The target is a ribbon-helix-helix domain-containing protein from Alphaproteobacteria: MPGPVKRSVMIAGHSTSISLEPPFWDALVAAARAEDIPLNALVAQIDADRVLDPDPPNLASAIRVWLFERACRSQ

The starting binder is an antibody Fv: VH: QVQLVQSGAEVKKPGASVKVSCKAFGYTFTDSSIHWVRQAPGQGLEWVGWIMIEEGHTNYAQKFQGRVTMTRDTSISTAYMELSRLRSDDTAVYYCARAENGGRWFDIWGQGTMVTVSS VL: DIQMTQSPSSVSASVGDRVTIACRASESINYGVNWYQQRPGKAPQLLIRAASHLQSGVPSRFSGSGSGTDFTLTINSLQPEDFATYYCQQYDLNPLTFGGGTKLEIK

Predicted starting complex, target first:
């Protein structure tokens, strides 16, 4: 399994850096396409919910959990 | 003060179109998305769709796909919803609502626009 | 589509009572639901985001909880201004969907 790859995403006018392994990145892109929303909007949604936790996980971790839970929902 | 102000009530015949406007005040319009939610008399809330203001990207509920178009004019901080081929069951109050940062929770709502479709 | 089922559809209560409103999703929800209050003739107002996070200016007598498919809104010590209709809303999947509403009436 290749290690995380750093990529930038634009959130609320700011470039945000995300380190994800290629399978997670590909799943994130596919999820955004399936929901017919821009990738940055999907990441912004995940980030907005993440920060409600008083001890929030980092954004990459929140994205991995979100993708995992989404995959489980389809079963 | 942050607010959304919608255009006035409309009375339409079946088969016509309606275009409702939603003007934003007191915040940076391009940093938001606008959702449209309707409510038939005595009924609950129904999501119609949304537009990301800066990018112009739209997504509509399947029920409205092909009949609804959402647009915006950033120069006047105004979003629009146009619904075509109206029928009597489109009679409802149509709300615009703001979501922060492309989110899906509606923290500011317009006052609503009644659209009545009758023969 | 995710269907949201609210119960009860209406409830009669007195000032000072504690009321609990339930919202059930047709499939598991990752991030919770939002709750809105709608007074007669007015637009809805956001009360709670992500199952349990009160919006600024919302009285502490309102609380939300739940996860997965089962969510609740609780109002402790009802006040006269709390008599309204309450909606839950999921935001995991498009189309965004609302519960059918719970009308809270004065007894």
């Amino acid at each position: 399994m290749p290690g995380p790859v750093k990529r930038s995403v634009m959130i609320a006018g700011h470039s945000t850096s995300i380190s994800l392994e290629p399978p997670f990145w590909d799943a994130l892109v596919a999820a955004a396409r399936a929901e017919d929303i821009p990738l940055n909007a999907l990441v912004a949604q995940i980030d907005a919910d993440r920060v409600l936790d008083p001890d929030p996980p980092n954004l990459a971790s929140a994205i991995r959990v979100w993708l995992f839970e989404r995959a489980c929902r389809s079963q | 003060q942050v607010q959304l102000v919608q255009s006035g009530a409309e009375v339409k015949k079946p088969g016509a179109s309606v275009k409702v406007s939603c003007k934003a005040f007191g915040y940076t319009f391009t940093d938001s998305s606008i959702h449209w939610v309707r409510q038939a008399p005595g009924q609950g809330l129904e999501w119609v769709g949304w537009i990301m203001i800066e990018e112009g990207h739209t997504n509509y509920a399947q029920k409205f796909q092909g009949r609804v178009t959402m647009t915006r004019d950033t120069s006047i901080s105004t979003a629009y919803m146009e619904l075509s081929r109206l029928r009597s069951d489109d009679t409802a109050v149509y709300y615009c609502a703001r979501a922060e940062n492309g989110g899906r929770w509606f923290d500011i709502w317009g006052q609503g626009t009644m659209v009545t479709v009758s023969s | 589509d995710i269907q949201m089922t609210q119960s009860p559809s209406s409830v009669s209560a007195s000032v000072g009572d504690r009321v609990t409103i339930a919202c059930r999703a047709s499939e598991s929800i990752n991030y919770g639901v939002n709750w809105y209050q709608q007074r007669p003739g007015k637009a809805p107002q956001l009360l709670i985001r992500a199952a349990s996070h009160l919006q600024s200016g919302v009285p502490s007598r309102f609380s939300g909880s739940g996860s997965g498919t089962d969510f609740t809104l609780t109002i402790n010590s009802l006040q006269p201004e709390d008599f309204a209709t309450y909606y839950c809303q999921q935001y995991d999947l498009n189309p965004l969907t609302f519960g059918g509403g719970t009308k809270l009436e004065i007894k």

The site is mostly helical. The heavy chain covers the target's loop from Asp36 to Pro38 and the following helix, from Asn40 to Ala48. The light chain continues over Asp49 and Leu52 and reaches Trp66, Glu69 and Arg73. Numbering is sequential along each chain, and residues given without a chain label belong to the target. All structures and outcomes here are computed predictions, not measurements, and real binding may differ.

## Candidate 1: CDR-H2 and CDR-L2

Heavy-chain His57→Met with light-chain Ala50→Asn ranks about level with the start, which remains the working design. The histidine hydrogen-bonds to the Asp36 backbone and lies against Asp36, Ile37 and Pro38; methionine keeps only Pro38. The new asparagine, like the alanine, just grazes Asp49 and Leu52. Light-chain hydrogen bonds gained to the backbones of Trp66 and Ala48 may offset the loss.

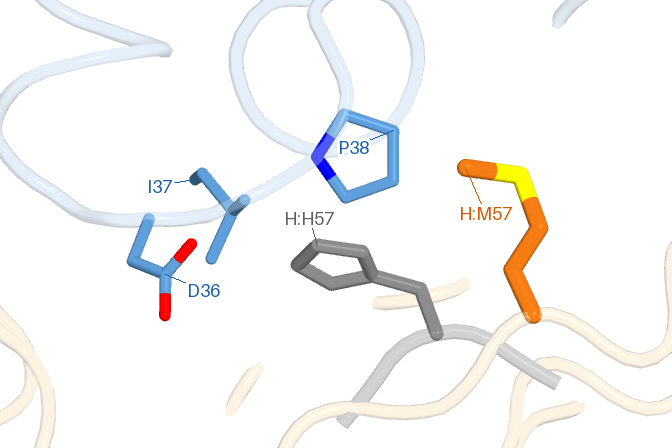
Heavy-chain His57→Met, with the old side chain gray, the new one orange and target Asp36, Ile37 and Pro38 blue. The close-ups each come from a single predicted structure, whose polar contacts are dashed; a bond that most other predictions lack is treated as absent in the text.

## Candidate 2: light-chain position 49

Light-chain Arg49→Ser gives a poorer predicted binder and is dropped. This framework arginine rests against Leu52, and with serine the complex cannot be placed reliably. The shorter side chain probably cannot reach the target.

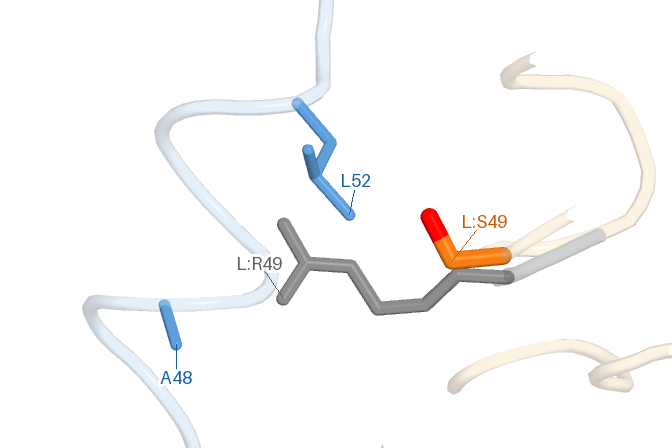
Light-chain Arg49→Ser beside target Ala48 and Leu52.

## Candidate 3: light-chain position 30

Light-chain Asn30→Glu ranks lower and is not kept. The CDR-L1 asparagine touches Glu69 and hydrogen-bonds to Arg73. The variant has no dependable pose, but repulsion between the new carboxylate and Glu69 is a plausible cause.

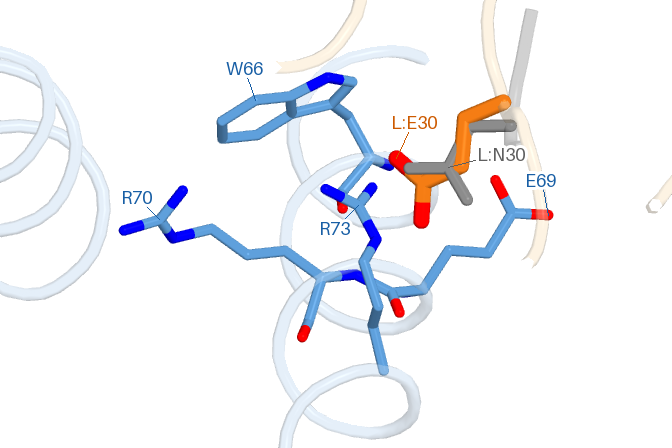
Light-chain Asn30→Glu laid onto the earlier pose, with target Trp66, Glu69, Arg70 and Arg73.

## Candidate 4: heavy-chain position 101

Heavy-chain Asn101→Phe ranks higher and becomes the working design. The CDR-H3 asparagine only brushes Ala12 and Ala44, whereas the ring sits against both, as well as Ile11 and Asn40. Covering this largely nonpolar patch likely explains the gain. Elsewhere, light-chain Arg49 adds a salt bridge to Asp49 and a hydrogen bond to the Ala48 backbone, while light-chain Asn30 leaves Glu69.

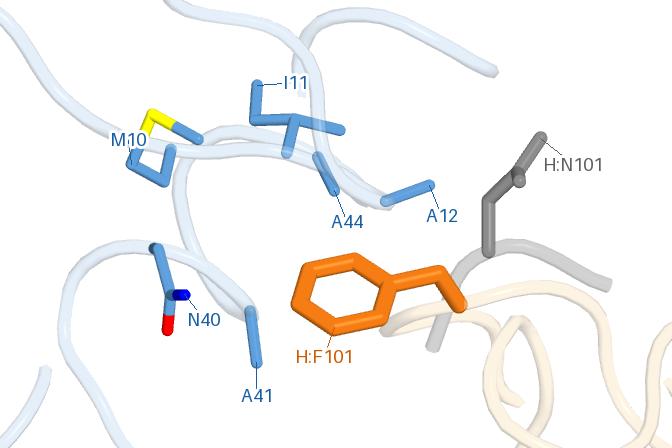
Heavy-chain Asn101→Phe with target Ile11, Ala12, Asn40 and Ala44.

## Candidate 5: heavy-chain position 102

With heavy-chain Gly102→Ser, the design ranks far lower, so glycine stays. It scarcely touches Ala41 and Gln45, yet replacing it leaves no reliable pose. CDR-H3 may need a backbone shape that glycine adopts easily, or have little room for a side chain here.

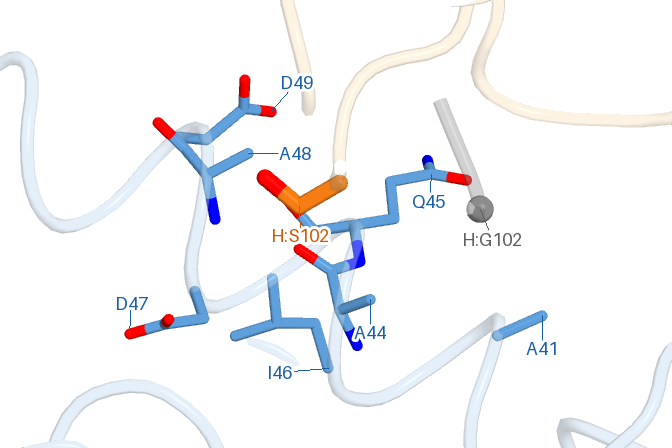
Heavy-chain Gly102→Ser laid onto the earlier pose, near target Ala41, Ala44 and Gln45.

## Candidate 6: heavy-chain position 101

Heavy-chain Phe101→Glu makes a much poorer predicted binder and is discarded. The ring that covers Ile11, Ala12, Asn40 and Ala44 is gone, and the binder's placement becomes uncertain. Burying a charge there is probably costly, consistent with phenylalanine also outranking the polar asparagine.

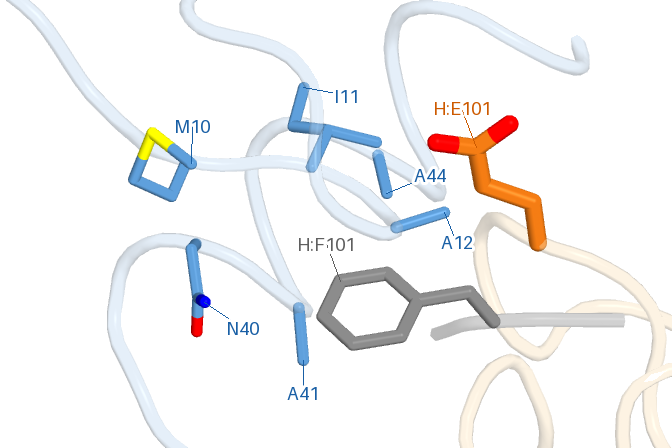
Heavy-chain Phe101→Glu laid onto the earlier pose, with target Ile11, Ala12, Asn40 and Ala44.

## Candidate 7: CDR-L1 and CDR-L3

Light-chain Tyr31→Phe and light-chain Leu93→Arg together give a better predicted binder, and both are carried forward. The tyrosine, which meets Asp49 and Trp66 in the starting complex, has no steady contact in the working design. Phenylalanine settles among Leu42, Gln45, Ile46 and Trp66, perhaps because it has no hydroxyl to bury.

The leucine only skims Glu35 and Arg70, and the arginine replacing it brings a positive charge close to Arg73. That makes the ring the likelier contributor, although neither edit is tested alone.

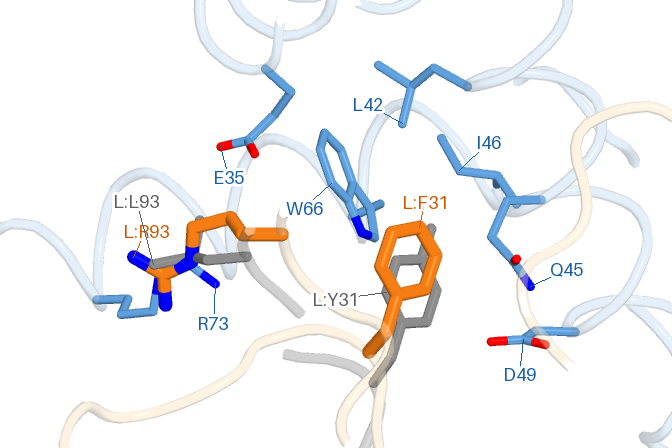
Light-chain Tyr31→Phe and Leu93→Arg, with target Glu35, Leu42, Gln45, Ile46, Trp66 and Arg73.

## Candidate 8: heavy-chain position 104

Heavy-chain Arg104→Asn ranks far lower and is set aside. The arginine hydrogen-bonds to Gln45 through its own backbone, which asparagine could also do in principle, yet the variant has no trustworthy pose. The contacts do not explain so large a drop.

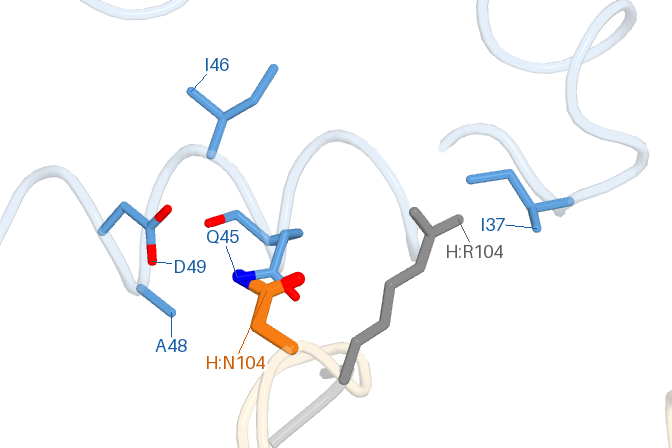
Heavy-chain Arg104→Asn laid onto the earlier pose, with target Ile37, Gln45, Ala48 and Asp49.

## Candidate 9: heavy-chain position 57

Heavy-chain His57→Gln leaves the ranking essentially unchanged, and histidine stays. Glutamine gives up the hydrogen bond to the Asp36 backbone and most of the contact with Pro38. Taken with the methionine variant, this suggests that the bond contributes little.

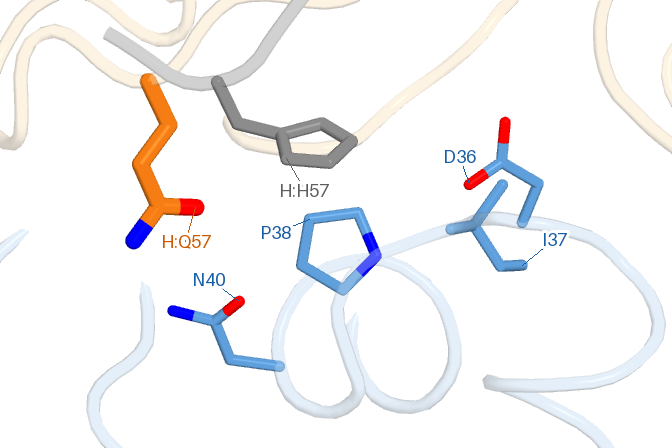
Heavy-chain His57→Gln beside target Asp36, Ile37, Pro38 and Asn40.

## Candidate 10: heavy-chain position 103

Heavy-chain Gly103→Leu ranks higher and enters the working design. Where glycine hardly reaches Gln45, leucine lies along Ala44, Gln45 and Ala48. The small alanines, a helical turn apart, plausibly leave a shallow surface for a nonpolar side chain to fill.

Other contacts shift too. Heavy-chain Trp50 gains Pro38, light-chain Phe31 gains Asp49, and light-chain His53 hydrogen-bonds to the Leu52 backbone. Heavy-chain Asp31 leaves Ala12, and light-chain Arg49 leaves Ala48.

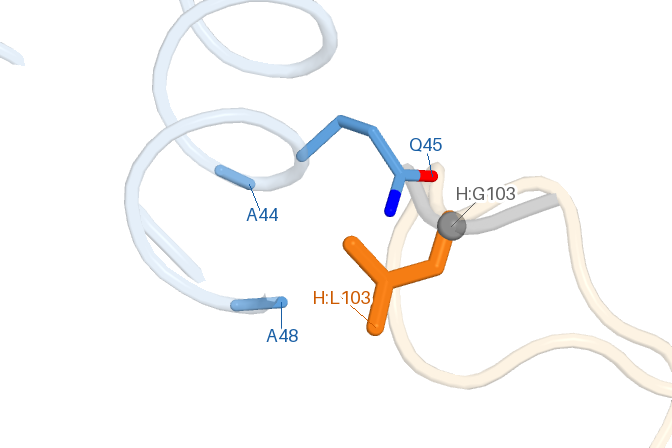
Heavy-chain Gly103→Leu with target Ala44, Gln45 and Ala48.

## Candidate 11: CDR-H2 and CDR-L3

Combining heavy-chain Met52→His with light-chain Arg93→Phe yields a far poorer predicted binder, and neither edit is kept. Methionine fits against Pro38 and Ala41, while the stiffer, more polar histidine only grazes Pro38 and Asn40. The arginine now touches Glu35 and Arg73; phenylalanine keeps just Glu35. Lost packing may outweigh any relief of charge repulsion, but the two edits' effects cannot be separated.

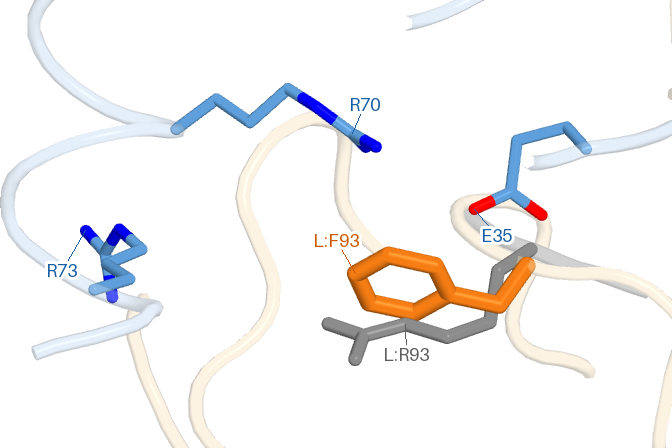
Light-chain Arg93→Phe with target Glu35, Arg70 and Arg73.

## Candidate 12: light-chain position 91

Light-chain Tyr91→Arg ranks lower, so tyrosine remains. In CDR-L3, it lies against Gln45 and Asp49 and hydrogen-bonds to the latter. Arginine still touches Gln45, bonds to it through the backbone and forms a salt bridge with Asp49. However, heavy-chain His57 and Asn59 lose their hydrogen bonds to Asp36. The rigid ring may seat the whole Fv better than the flexible arginine does.

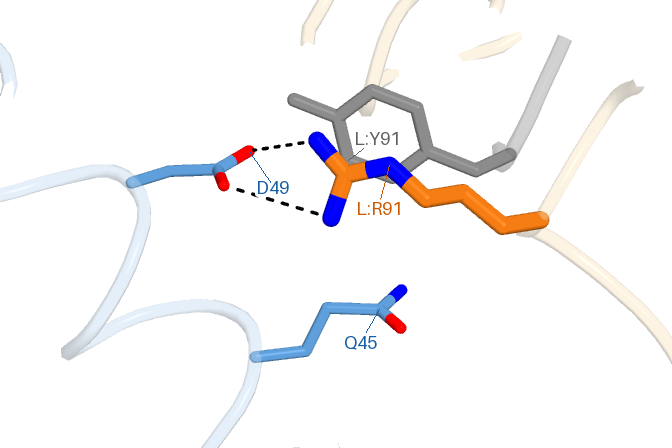
Light-chain Tyr91→Arg beside target Gln45 and Asp49.

## Candidate 13: light-chain position 30

Light-chain Asn30→Tyr is a comparable predicted binder and is not adopted. The asparagine now hydrogen-bonds to the Trp66 backbone and touches Glu69. Tyrosine rests on both without that bond, and light-chain Phe31 loses Leu42. The exchange appears to be roughly even.

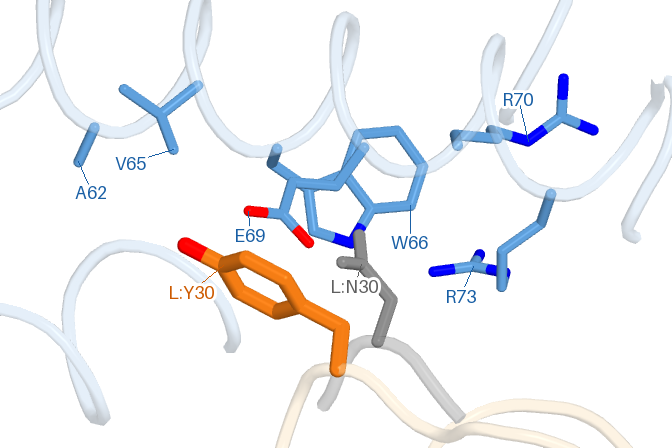
Light-chain Asn30→Tyr with target Trp66, Glu69, Arg70 and Arg73.

## Candidate 14: CDR-H3 and CDR-L1

Heavy-chain Leu103→Thr with light-chain Phe31→Glu ranks lower, leaving the working design as it is. Threonine retains only a faint touch on Ala48, where leucine also covers Ala44 and Gln45. Glutamate holds none of the ring's contacts with Leu42, Gln45, Ile46, Asp49 and Trp66, and Asp49 may repel it. Both edits remove nonpolar packing, so either could account for the decline.

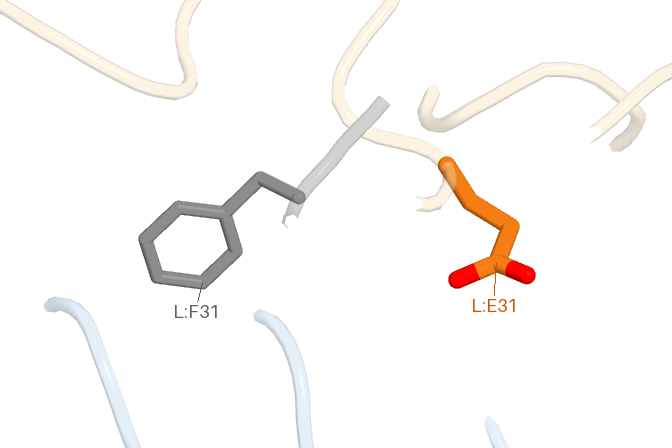
Light-chain Phe31→Glu, with the old binder laid onto the new pose and no target residue near enough to draw.

## Candidate 15: light-chain position 30

After light-chain Asn30→Leu, the ranking is about the same, and asparagine is retained. Leucine trades the hydrogen bond to the Trp66 backbone for broader contact across Trp66, Glu69, Arg70 and Arg73. The position seems to accept varied neutral side chains, since only glutamate ranks lower.

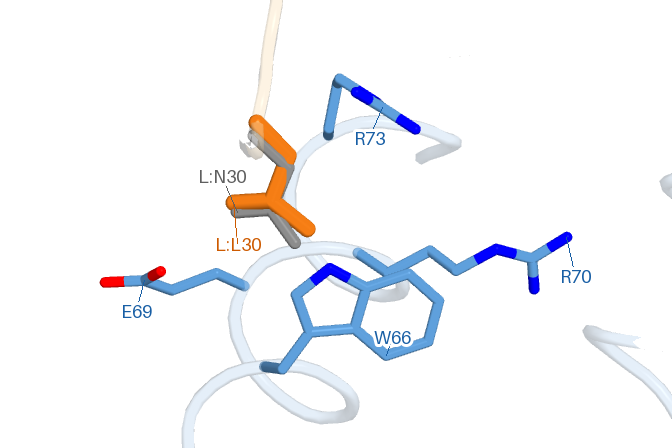
Light-chain Asn30→Leu with target Trp66, Glu69, Arg70 and Arg73.

## Candidate 16: light-chain positions 91 and 93

Light-chain Tyr91→Ala paired with light-chain Arg93→Lys ranks far lower, and both are dropped. Alanine loses the tyrosine's packing against Gln45 and Asp49, along with its hydrogen bond. Lysine keeps the charge and the Glu35 contact but leaves Arg73. Removing the ring is the more drastic change and the likelier cause, though the pairing leaves this unproven.

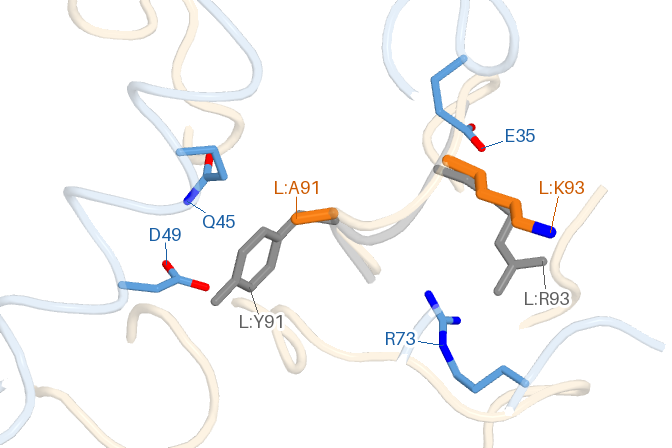
Light-chain Tyr91→Ala and Arg93→Lys, with target Glu35, Gln45, Asp49 and Arg73.

## Candidate 17: light-chain position 28

Light-chain Ser28→Thr makes no clear difference to the ranking and is not carried forward. With its extra methyl group, threonine rests against Arg73, which serine barely reaches. So small a contact at the rim probably adds little.

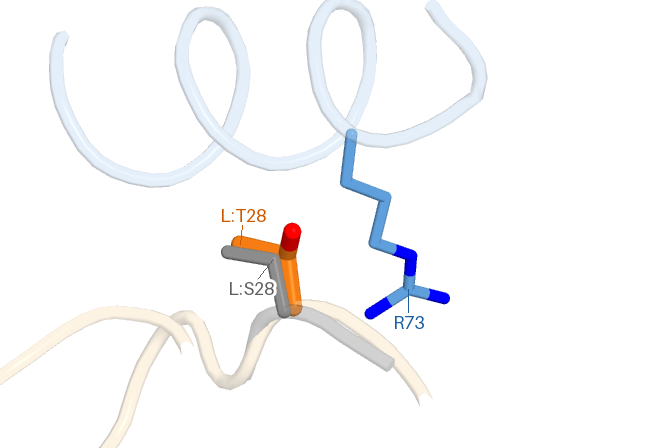
Light-chain Ser28→Thr beside target Arg73.

## Candidate 18: CDR-H2 and CDR-H3

Heavy-chain Glu55→Ser plus heavy-chain Gly102→Phe produces a much poorer predicted binder, and neither is kept. Serine loses the glutamate's contact with Pro38 and its hydrogen bond to Asn40. Phenylalanine covers Asn40, Ala41 and Ala44, where glycine only brushes Ala41, but heavy-chain Met52 loses Ala41 and heavy-chain Phe101 loses Ile11. The new ring may displace its neighbours, which would fit candidate 5, although the missing glutamate could also matter.

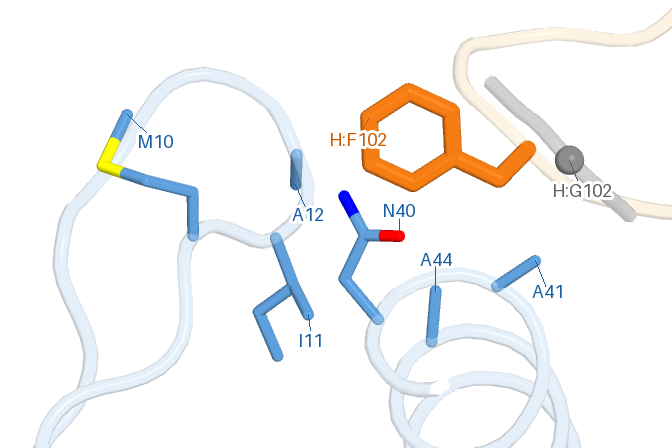
Heavy-chain Gly102→Phe with target Ile11, Ala12, Asn40, Ala41 and Ala44.

## The resulting design

The best design overall is candidate 10: VH: QVQLVQSGAEVKKPGASVKVSCKAFGYTFTDSSIHWVRQAPGQGLEWVGWIMIEEGHTNYAQKFQGRVTMTRDTSISTAYMELSRLRSDDTAVYYCARAEFGLRWFDIWGQGTMVTVSS VL: DIQMTQSPSSVSASVGDRVTIACRASESINFGVNWYQQRPGKAPQLLIRAASHLQSGVPSRFSGSGSGTDFTLTINSLQPEDFATYYCQQYDRNPLTFGGGTKLEIK

It carries heavy-chain Asn101→Phe and Gly103→Leu, with light-chain Tyr31→Phe and Leu93→Arg. It ranks far higher than the start, and its interface is predicted with confidence.

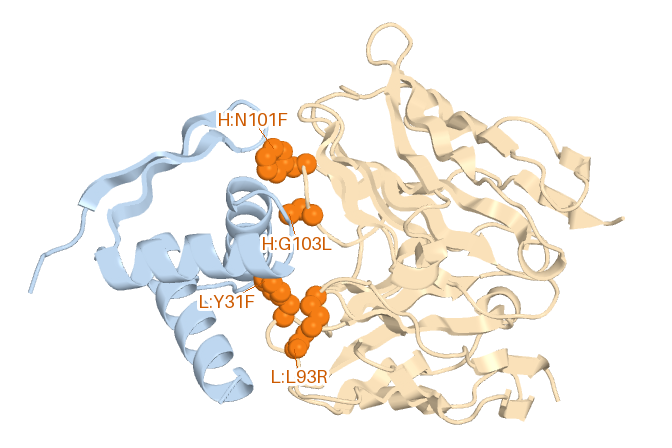
The whole final complex, with the target pale blue, the binder pale orange and side chains that differ from the start as orange spheres.

## What the target wants

The predictions favor nonpolar side chains along the target helix around Ala44 and Gln45. That means an aromatic ring at heavy-chain 101 against Ile11, Ala12 and Ala44, and leucine at heavy-chain 103 across Ala44 and Ala48. Phenylalanine at light-chain 31 appears to suit Leu42, Ile46 and Trp66, though its evidence comes from paired edits.

They also favor keeping heavy-chain Gly102 and Arg104 and light-chain Arg49, whose importance is easy to miss from contacts alone, and light-chain Tyr91, which offers Asp49 both a ring and a hydrogen bond. Heavy-chain Met52 and Glu55 and light-chain Arg93 are sensible to retain, although none is tested alone. Heavy-chain 57 and light-chain 28 and 30 tolerate the neutral replacements tried, without benefit.

The changes to avoid are acidic residues at heavy-chain 101, light-chain 30 and probably light-chain 31, and a side chain at heavy-chain 102. A new salt bridge or extra rim contact does not by itself improve predicted binding; the higher-ranking designs cover nonpolar target surface while keeping the CDR-H3 glycine at heavy-chain 102 and the arginine at heavy-chain 104.